The target was the NIF system FeS cluster assembly NifU N-terminal domain-containing protein, from a eukaryote.

Target sequence: MNRLIGLNLLGGRVRSYHQKVLDHFENPRNVGSFSKDDKNVGTGLVGAPACGDVMKLQIKVDPVTNKIIDAKFKTFGCGSAIASSSITTEWVIGKNIDDINITNKDIANYLSLPPVKLHCSMLAEDAIKAALEDFSKKK

Starting minibinder: DKEIEEIMELVEKMNKKQIYKFLKKLSKKKEKYFAGLDEEEVDEEDMKEFVLAFLAFNRDHFSEEFKQWMLNLAKKILQ

The predicted pose of the binder on its target:
């Protein structure tokens, strides 16, 4: 069940973001980058033309086990875009690249994104898919 | 688009301090946030990658006013 933020009818100020979005926005996980020359790194650099968000998500894969041993992101966008990037990196670490099945719906439900912010979860899905594709091309 | 191409050329000439300043001004103008682009920790090439990606992904969606603003900013930073 999605909760709507901003329902304070007594004139108080309430942030429009759900608490999980605020947590990941204010305390983003796995922020950073890997060297672009690392052959064990897959990079997804994606953008949303309608909103102007840019997201770079990188996975570092153990070549023996095919498990994602680390993930990092950088994002230029709204709080929901940063939160979507952040939670995606947390979910993929420890998983085999063949087992990744994260969807925009999974991200949006976890973060309780309102309809106007669903493009943020879609962009994060695009980013992980692009990172996986980039890694597969290096094999 | 001649203006976007010129902006991209100017961005390519920027050093780390200059590109960081451009990105901060862009963040404020577009009311967007960025994660992982702290001045002290960010790679110059990575910052340029983000700015160039922003320009490329949105080149058909910028107003003429905003393009002129970006061009003037890039020129000012490189002075």
């Amino acid at each position: 069940m999605n909760r709507l933020i901003g329902l304070n009818l007594l004139g108080g100020r309430v942030r429009s973001y759900h608490q999980k979005v605020l947590d990941h926005f204010e305390n983003p996980r796995n922020v950073g980058s890997f060297s672009k020359d690392d052959k064990n790194v897959g990079t997804g650099l994606v953008g949303a033309p309608a909103c102007g968000d840019v997201m770079k998500l990188q996975i570092k894969v153990d070549p023996v086990t095919n498990k994602i041993i680390d993930a990092k992101f950088k994002t230029f966008g709204c709080g929901s875009a940063i939160a979507s990037s952040s939670i995606t990196t947390e979910w993929v670490i420890g998983k085999n690249i063949d087992d990744i099945n994260i969807t925009n719906k999974d991200i949006a439900n976890y973060l309780s994104l309102p309809p106007v912010k669903l493009h943020c979860s879609m962009l994060a899905e695009d980013a992980i898919k692009a990172a996986l594709e980039d890694f597969s091309k290096k094999k | 688009d001649k203006e976007i191409e010129e902006i991209m050329e100017l961005v390519e000439k920027m050093n780390k301090k200059q590109i960081y300043k451009f990105l901060k001004k862009l963040s404020k103008k577009k009311e967007k946030y960025f994660a992982g682009l702290d001045e002290e920790e960010v790679d110059e090439e990575d910052m340029k990658e983000f700015v160039l990606a922003f320009l490329a992904f949105n080149r058909d969606h910028f107003s003429e006013e905003f393009k002129q603003w970006m061009l003037n900013l890039a020129k000012k930073i490189l002075q």

All structures and effects described here came from computing and comparing predicted complexes, and none was measured.

## Step 1: E49S

The E49S variant was predicted to bind less tightly than the template, which at this point was the starting design. In the binder's third helix, E49 had rested against target L45 and formed a salt bridge with target K56. Serine, short and uncharged, made neither contact and only grazed target K36. Losing both reach and charge probably accounted for the decline.

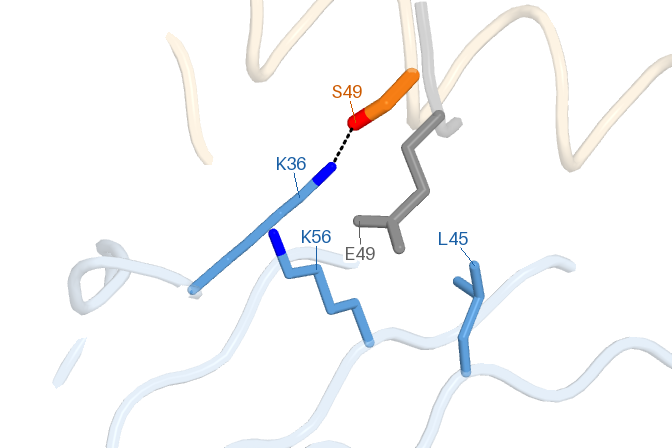
E49S beside target K36, L45 and K56, with the old side chain in gray, the new one in orange and target residues in blue. These views use one predicted model apiece and draw its polar contacts as dashes; the text goes by what most predictions agree on, which may be fewer bonds.

## Step 2: N58P

Given N58P, the variant was expected to fall far short of the template. N58, in the third helix, had lain at the edge of contact with target A48, P49 and G52. Proline kept only a faint touch on P49, and binder K32 lost its contact with G52. These changes seemed small for so large an effect. Proline lacks the amide hydrogen that a helix relies on, so it may have distorted the binder's backbone.

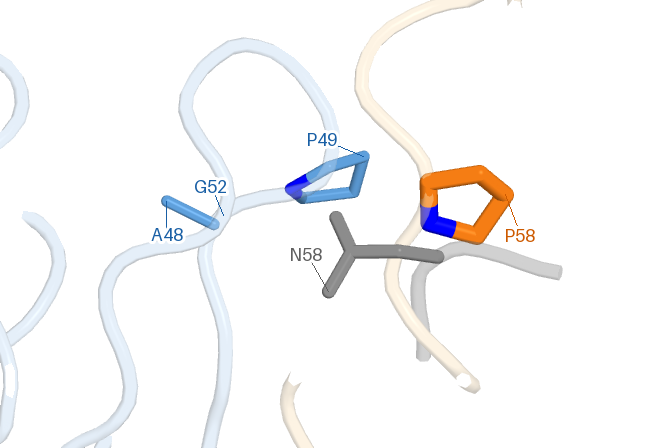
N58P with target A48, P49 and G52.

## Step 3: G36Q

The predicted effect of G36Q on binding was a loss. This glycine, in the loop after the binder's strand, had only brushed target V31 and K74. Glutamine settled against K74, and binder A35 gained a contact with target V31, so the contacts did not explain the result. The loop may have needed a backbone shape that glycine adopts more easily.

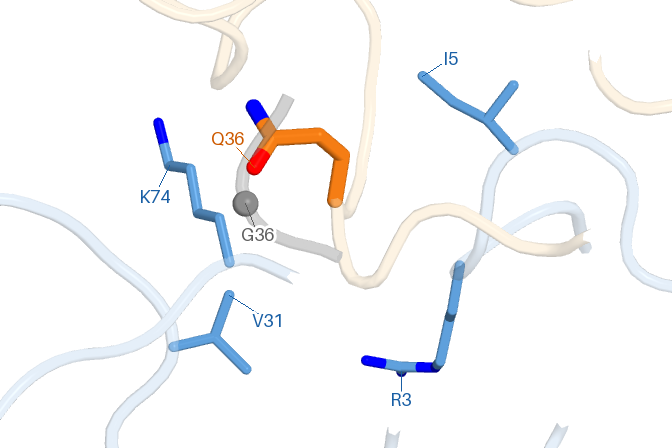
G36Q with target R3, I5, V31 and K74.

## Step 4: K32S

Once K32S was introduced, the design became a weaker binder in the prediction. From the loop before the binder's strand, K32 had formed a salt bridge with target D53 and a hydrogen bond to the C51 backbone, while lying along G52, F76 and G77. Serine retained only F76 and G77, and binder F54 also lost touch with target F76. The site appeared to suit a long side chain with a positive tip.

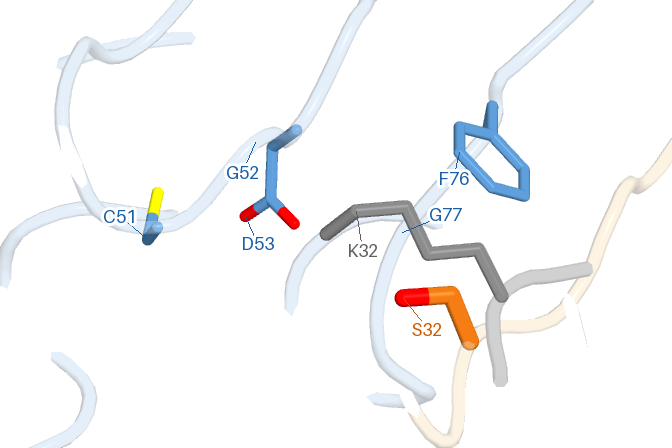
K32S with target C51, G52, D53, F76 and G77.

## Step 5: L26I

The modelled L26I variant bound about as tightly as the template and was not carried forward. Both leucine and isoleucine leaned on target F76 from the binder's second helix, and neighboring S27 moved into contact with the same ring. Either hydrophobic shape seemed adequate here.

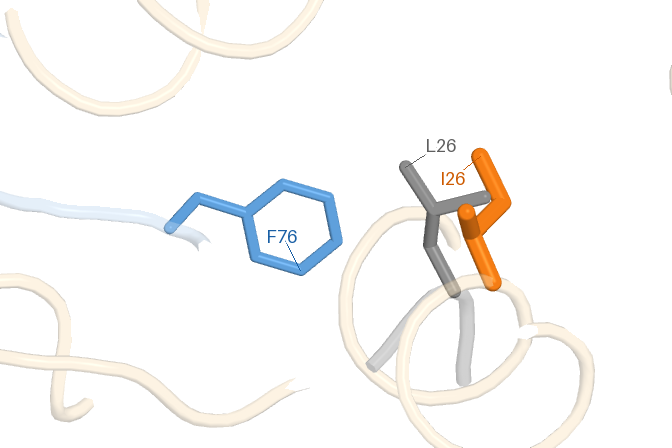
L26I with target F76.

## Step 6: E49R and F54W

With E49R and F54W together, both in the third helix, the variant was expected to trail the template. Arginine gave up the contact with target L45 and the salt bridge to K56, and put a positive charge near target K36. Tryptophan kept the phenylalanine's contacts with target V54 and F76, and hydrogen-bonded to the backbone of G52 instead of resting against it. Step 1 made the lost glutamate a plausible cause, but the effect of F54W was never isolated.

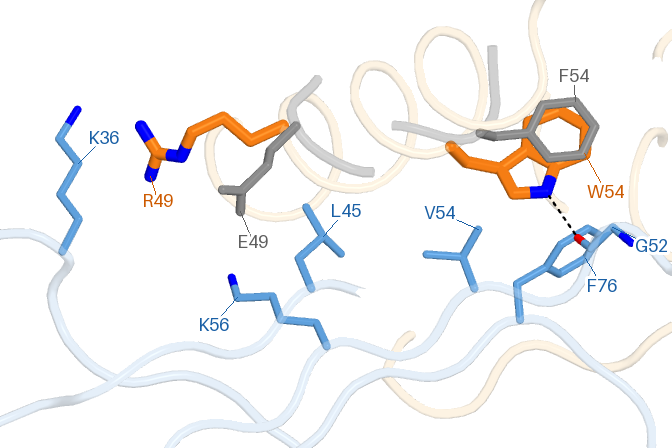
E49R and F54W with target K36, L45, G52, V54, K56 and F76.

## Step 7: A35G

For A35G, the computed verdict was a loss of binding. A35, in the binder's strand, had tucked its methyl group against target F73 and I82 and shared a backbone hydrogen bond with T75. Glycine made only marginal contact with target V31, T75 and I82. Removing the methyl probably left a gap and loosened the pairing between the strands.

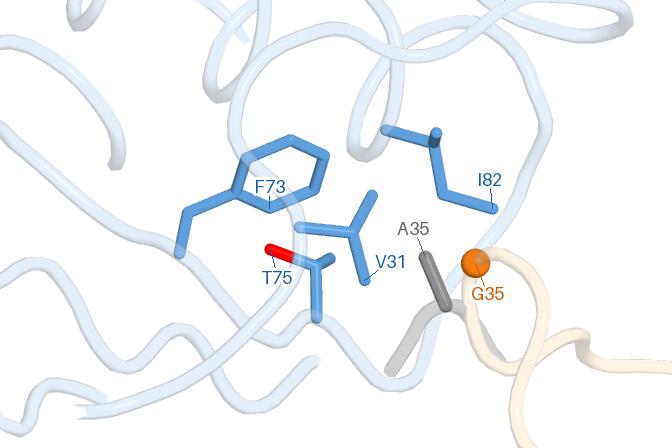
A35G with target V31, F73, T75 and I82.

## Step 8: S27D

Introducing S27D gave a weaker predicted binder. In the second helix, S27 had scarcely reached target F76. Aspartate made fuller contact with the ring and added a salt bridge to target R3, so the contacts alone did not account for the decline. One possibility was that shielding a carboxylate from water cost more than the new bridge returned.

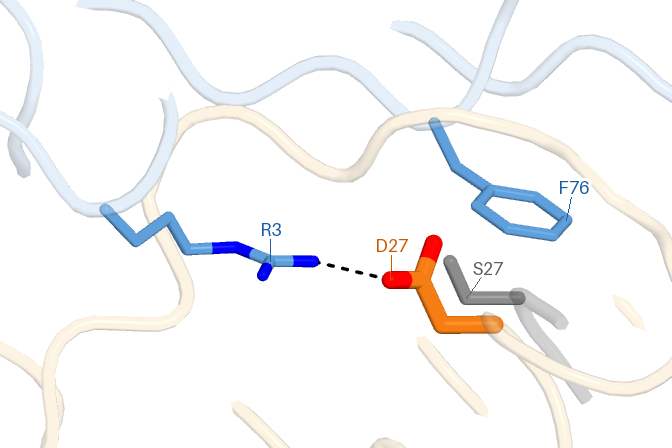
S27D with target R3 and F76.

## Step 9: I19A

The I19A variant was predicted to bind more tightly than the template and replaced it. Neither isoleucine nor alanine at this second-helix position made steady contact with the target. Farther along the helix, S27 came to rest on target F76 while L26 lost that contact. The smaller side chain may have let the helix settle differently, though the contacts gave no direct explanation.

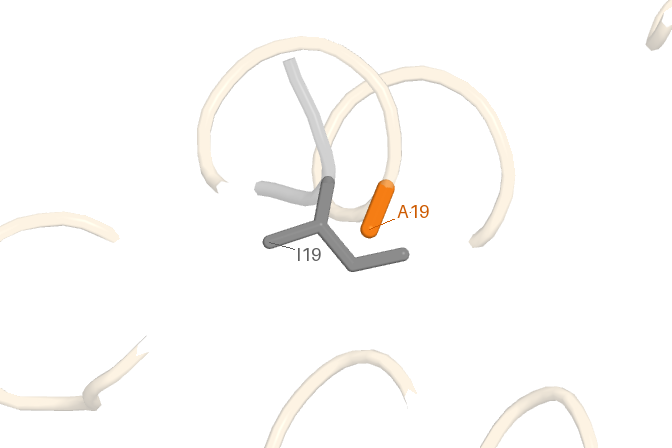
I19A, with no target residue close enough to be drawn.

## Step 10: S27K and F34R

Given S27K and F34R, the variant was expected to bind far less well than the I19A template. Lysine kept the second helix's contact with target F76. In the binder's strand, however, arginine lost the hold that F34 had on that ring and only skimmed target G77 and I82.

Elsewhere, binder N58 lost a hydrogen bond to the backbone of target A50, and binder H61 lost contact with the same residue. Binder L37 and N58 gained contacts with target K74 and P49, respectively. Two new charges around a hydrophobic ring were a likely problem, but the share of each substitution remained unknown.

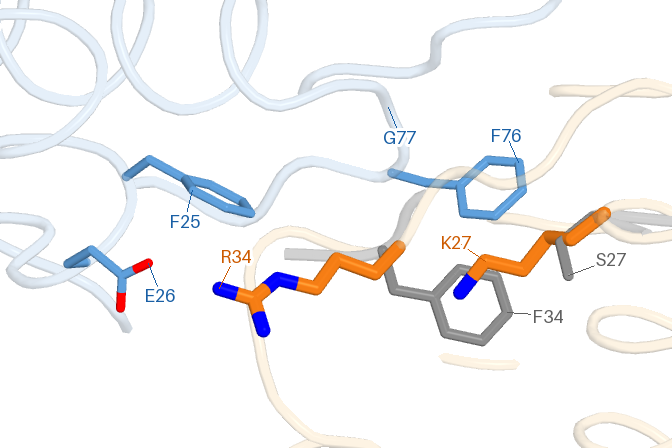
S27K and F34R with target F25, E26, F76 and G77, the old binder laid onto the new pose.

## Step 11: V42W

The binding prediction for V42W was a loss. V42, in the loop before the third helix, had been only just within reach of target K74. Tryptophan lay against that lysine, but binder L23 and S27 both came away from target F76, while L26 returned to it. The bulky ring may have shifted the binder at the expense of its fit around F76.

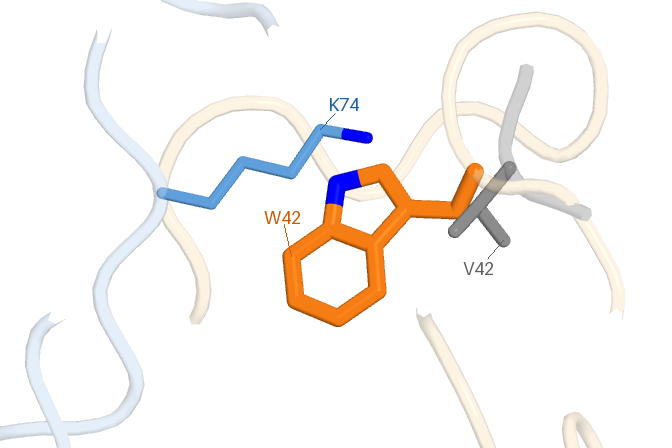
V42W with target K74.

## Step 12: F34L

Once F34L was introduced, the design became a tighter binder in the model and served as the new template, with I19A retained. Leucine preserved the strand's contact with target F76, and binder L37 gained one with target K74. An aromatic ring was evidently not required at position 34. The smaller hydrophobic group may have let the strand and the following loop sit closer to the target.

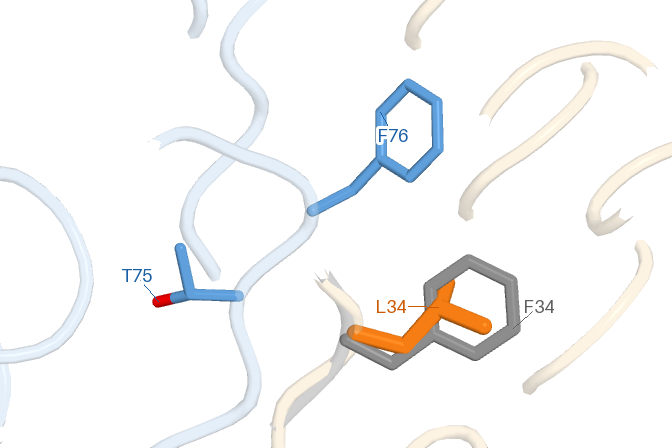
F34L with target T75 and F76.

## Step 13: K13S

The K13S variant was computed to bind about as tightly as the template, so the lysine stayed. This position in the binder's first helix had no lasting contact with the target before or after, consistent with the lack of effect.

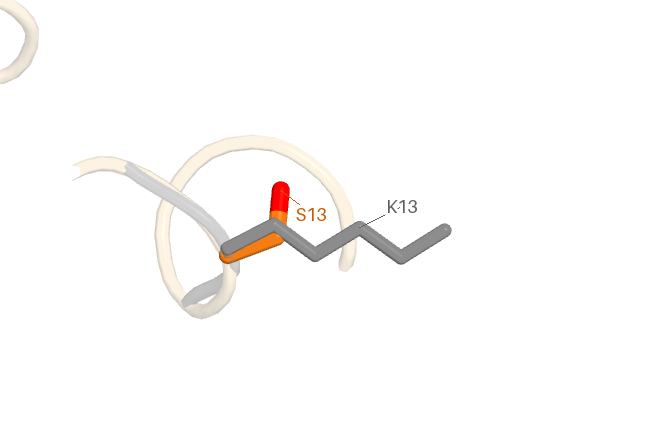
K13S, with the old binder laid onto the new pose and no target residue close enough to be drawn.

## Step 14: A35H

With A35H, the variant was expected to fall short of the template. Histidine kept the strand's backbone bond to target T75 and the contact with I82. It traded F73 for F25 and P28, and added a hydrogen bond to the F25 backbone. Binder A53 gained a contact with target V54, but binder L37 lost both target K74 and F76. Together with step 7, this suggested that alanine was about the right size: glycine left space unfilled, while histidine may have displaced the following loop.

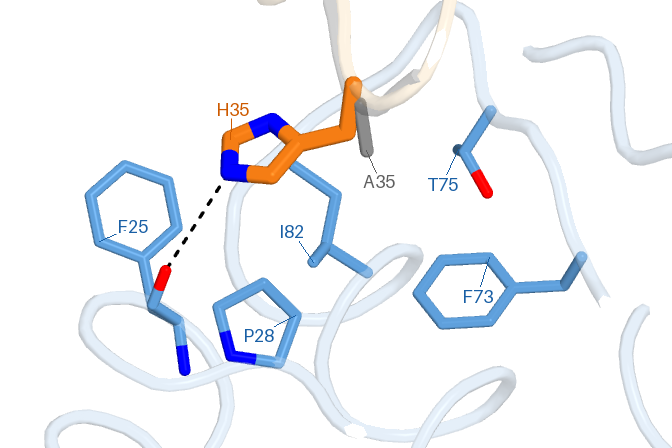
A35H with target F25, P28, F73, T75 and I82.

## Step 15: V42T and D46E

The predicted effect of V42T with D46E was a gain, and both joined the template. In the loop, threonine replaced the valine's nonpolar contact with target K74 by a hydrogen bond. In the third helix, glutamate kept the aspartate's salt bridges to target K56 and K74, lay along both lysines and reached target S33 with a hydrogen bond.

Binder Y33 and E45 gained contacts with target I82 and K36, respectively, while binder A35 lost target F73 and binder F50 lost target F76. A hydroxyl and a longer acid plausibly suited this lysine-rich patch, though neither substitution was tried alone.

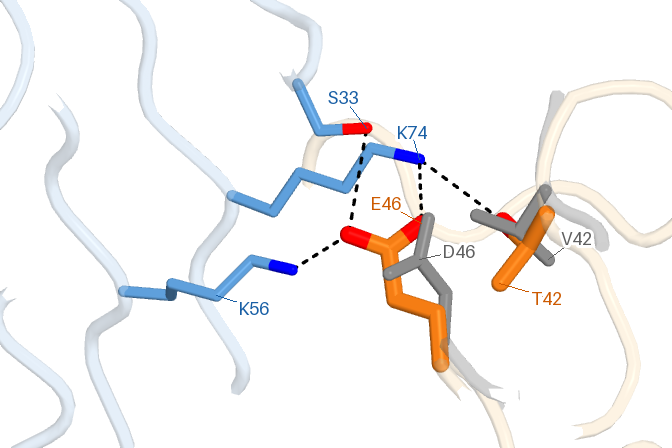
V42T and D46E with target S33, K56 and K74.

## Step 16: Y33K

Introducing Y33K left the design neither tighter nor weaker in the prediction, and it was not kept. Lysine preserved the strand's backbone hydrogen bond with target G77 and the contact with F25, but lost the tyrosine's contacts with C78 and I82. Binder E49 gained a salt bridge to target K36, while binder E45 no longer lay against it. The backbone pairing may have mattered more here than the ring.

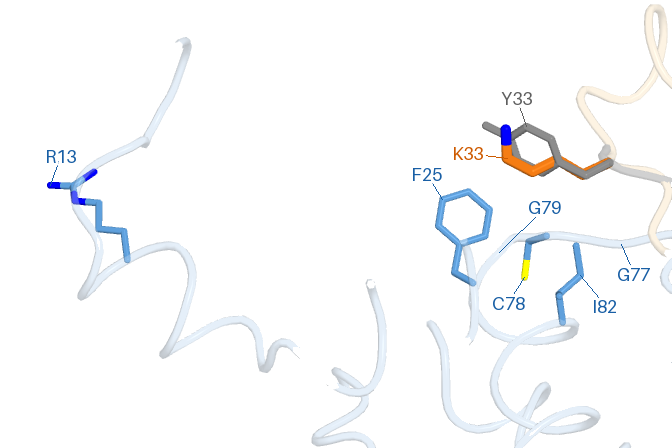
Y33K with target R13, F25, G77, C78, G79 and I82.

## The resulting design

The best design was the template from step 15, carrying I19A, F34L, V42T and D46E. It was predicted to bind far better than the starting design, with a confidently modelled interface.

Final sequence: DKEIEEIMELVEKMNKKQAYKFLKKLSKKKEKYLAGLDEEETDEEEMKEFVLAFLAFNRDHFSEEFKQWMLNLAKKILQ

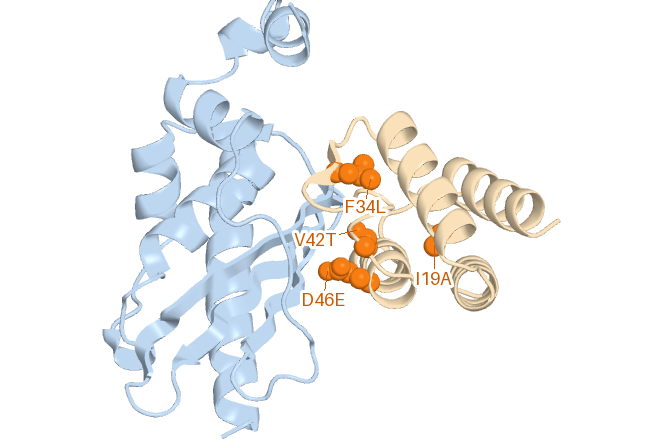
The final complex, with the target in pale blue, the binder in pale orange and the side chains that differ from the start as orange spheres.

## What the target wants from a binder

The predictions favored a short binder strand paired with target T75 and G77 through the backbones of residues 35 and 33. Position 33 accepted tyrosine or lysine, whereas alanine did best at 35 and glycine beat glutamine at 36. Just before the strand, the long, positive K32 reached target D53 and the C51 backbone.

Target F76 anchored a largely hydrophobic cluster of binder L23, S27, L34, L37 and F54, with leucine preferred to phenylalanine at 34. From the third helix, F50, A53 and F57 covered the target surface around L45 and V54, while N58 and H61 met the loop around A50. These nonpolar third-helix contacts were mostly left untested. Target K36, K56 and K74 were best matched by glutamates at binder positions 45, 46 and 49, with threonine at 42. Away from the interface, alanine was preferred to isoleucine at 19.

The predictions argued against proline at 58, tryptophan at 42, removing the acid at 49 or the lysine at 32, and adding charges beside target F76. Extra contacts at a substituted position did not by themselves improve predicted binding, and the favored changes all used side chains of similar or smaller size, or just one carbon longer.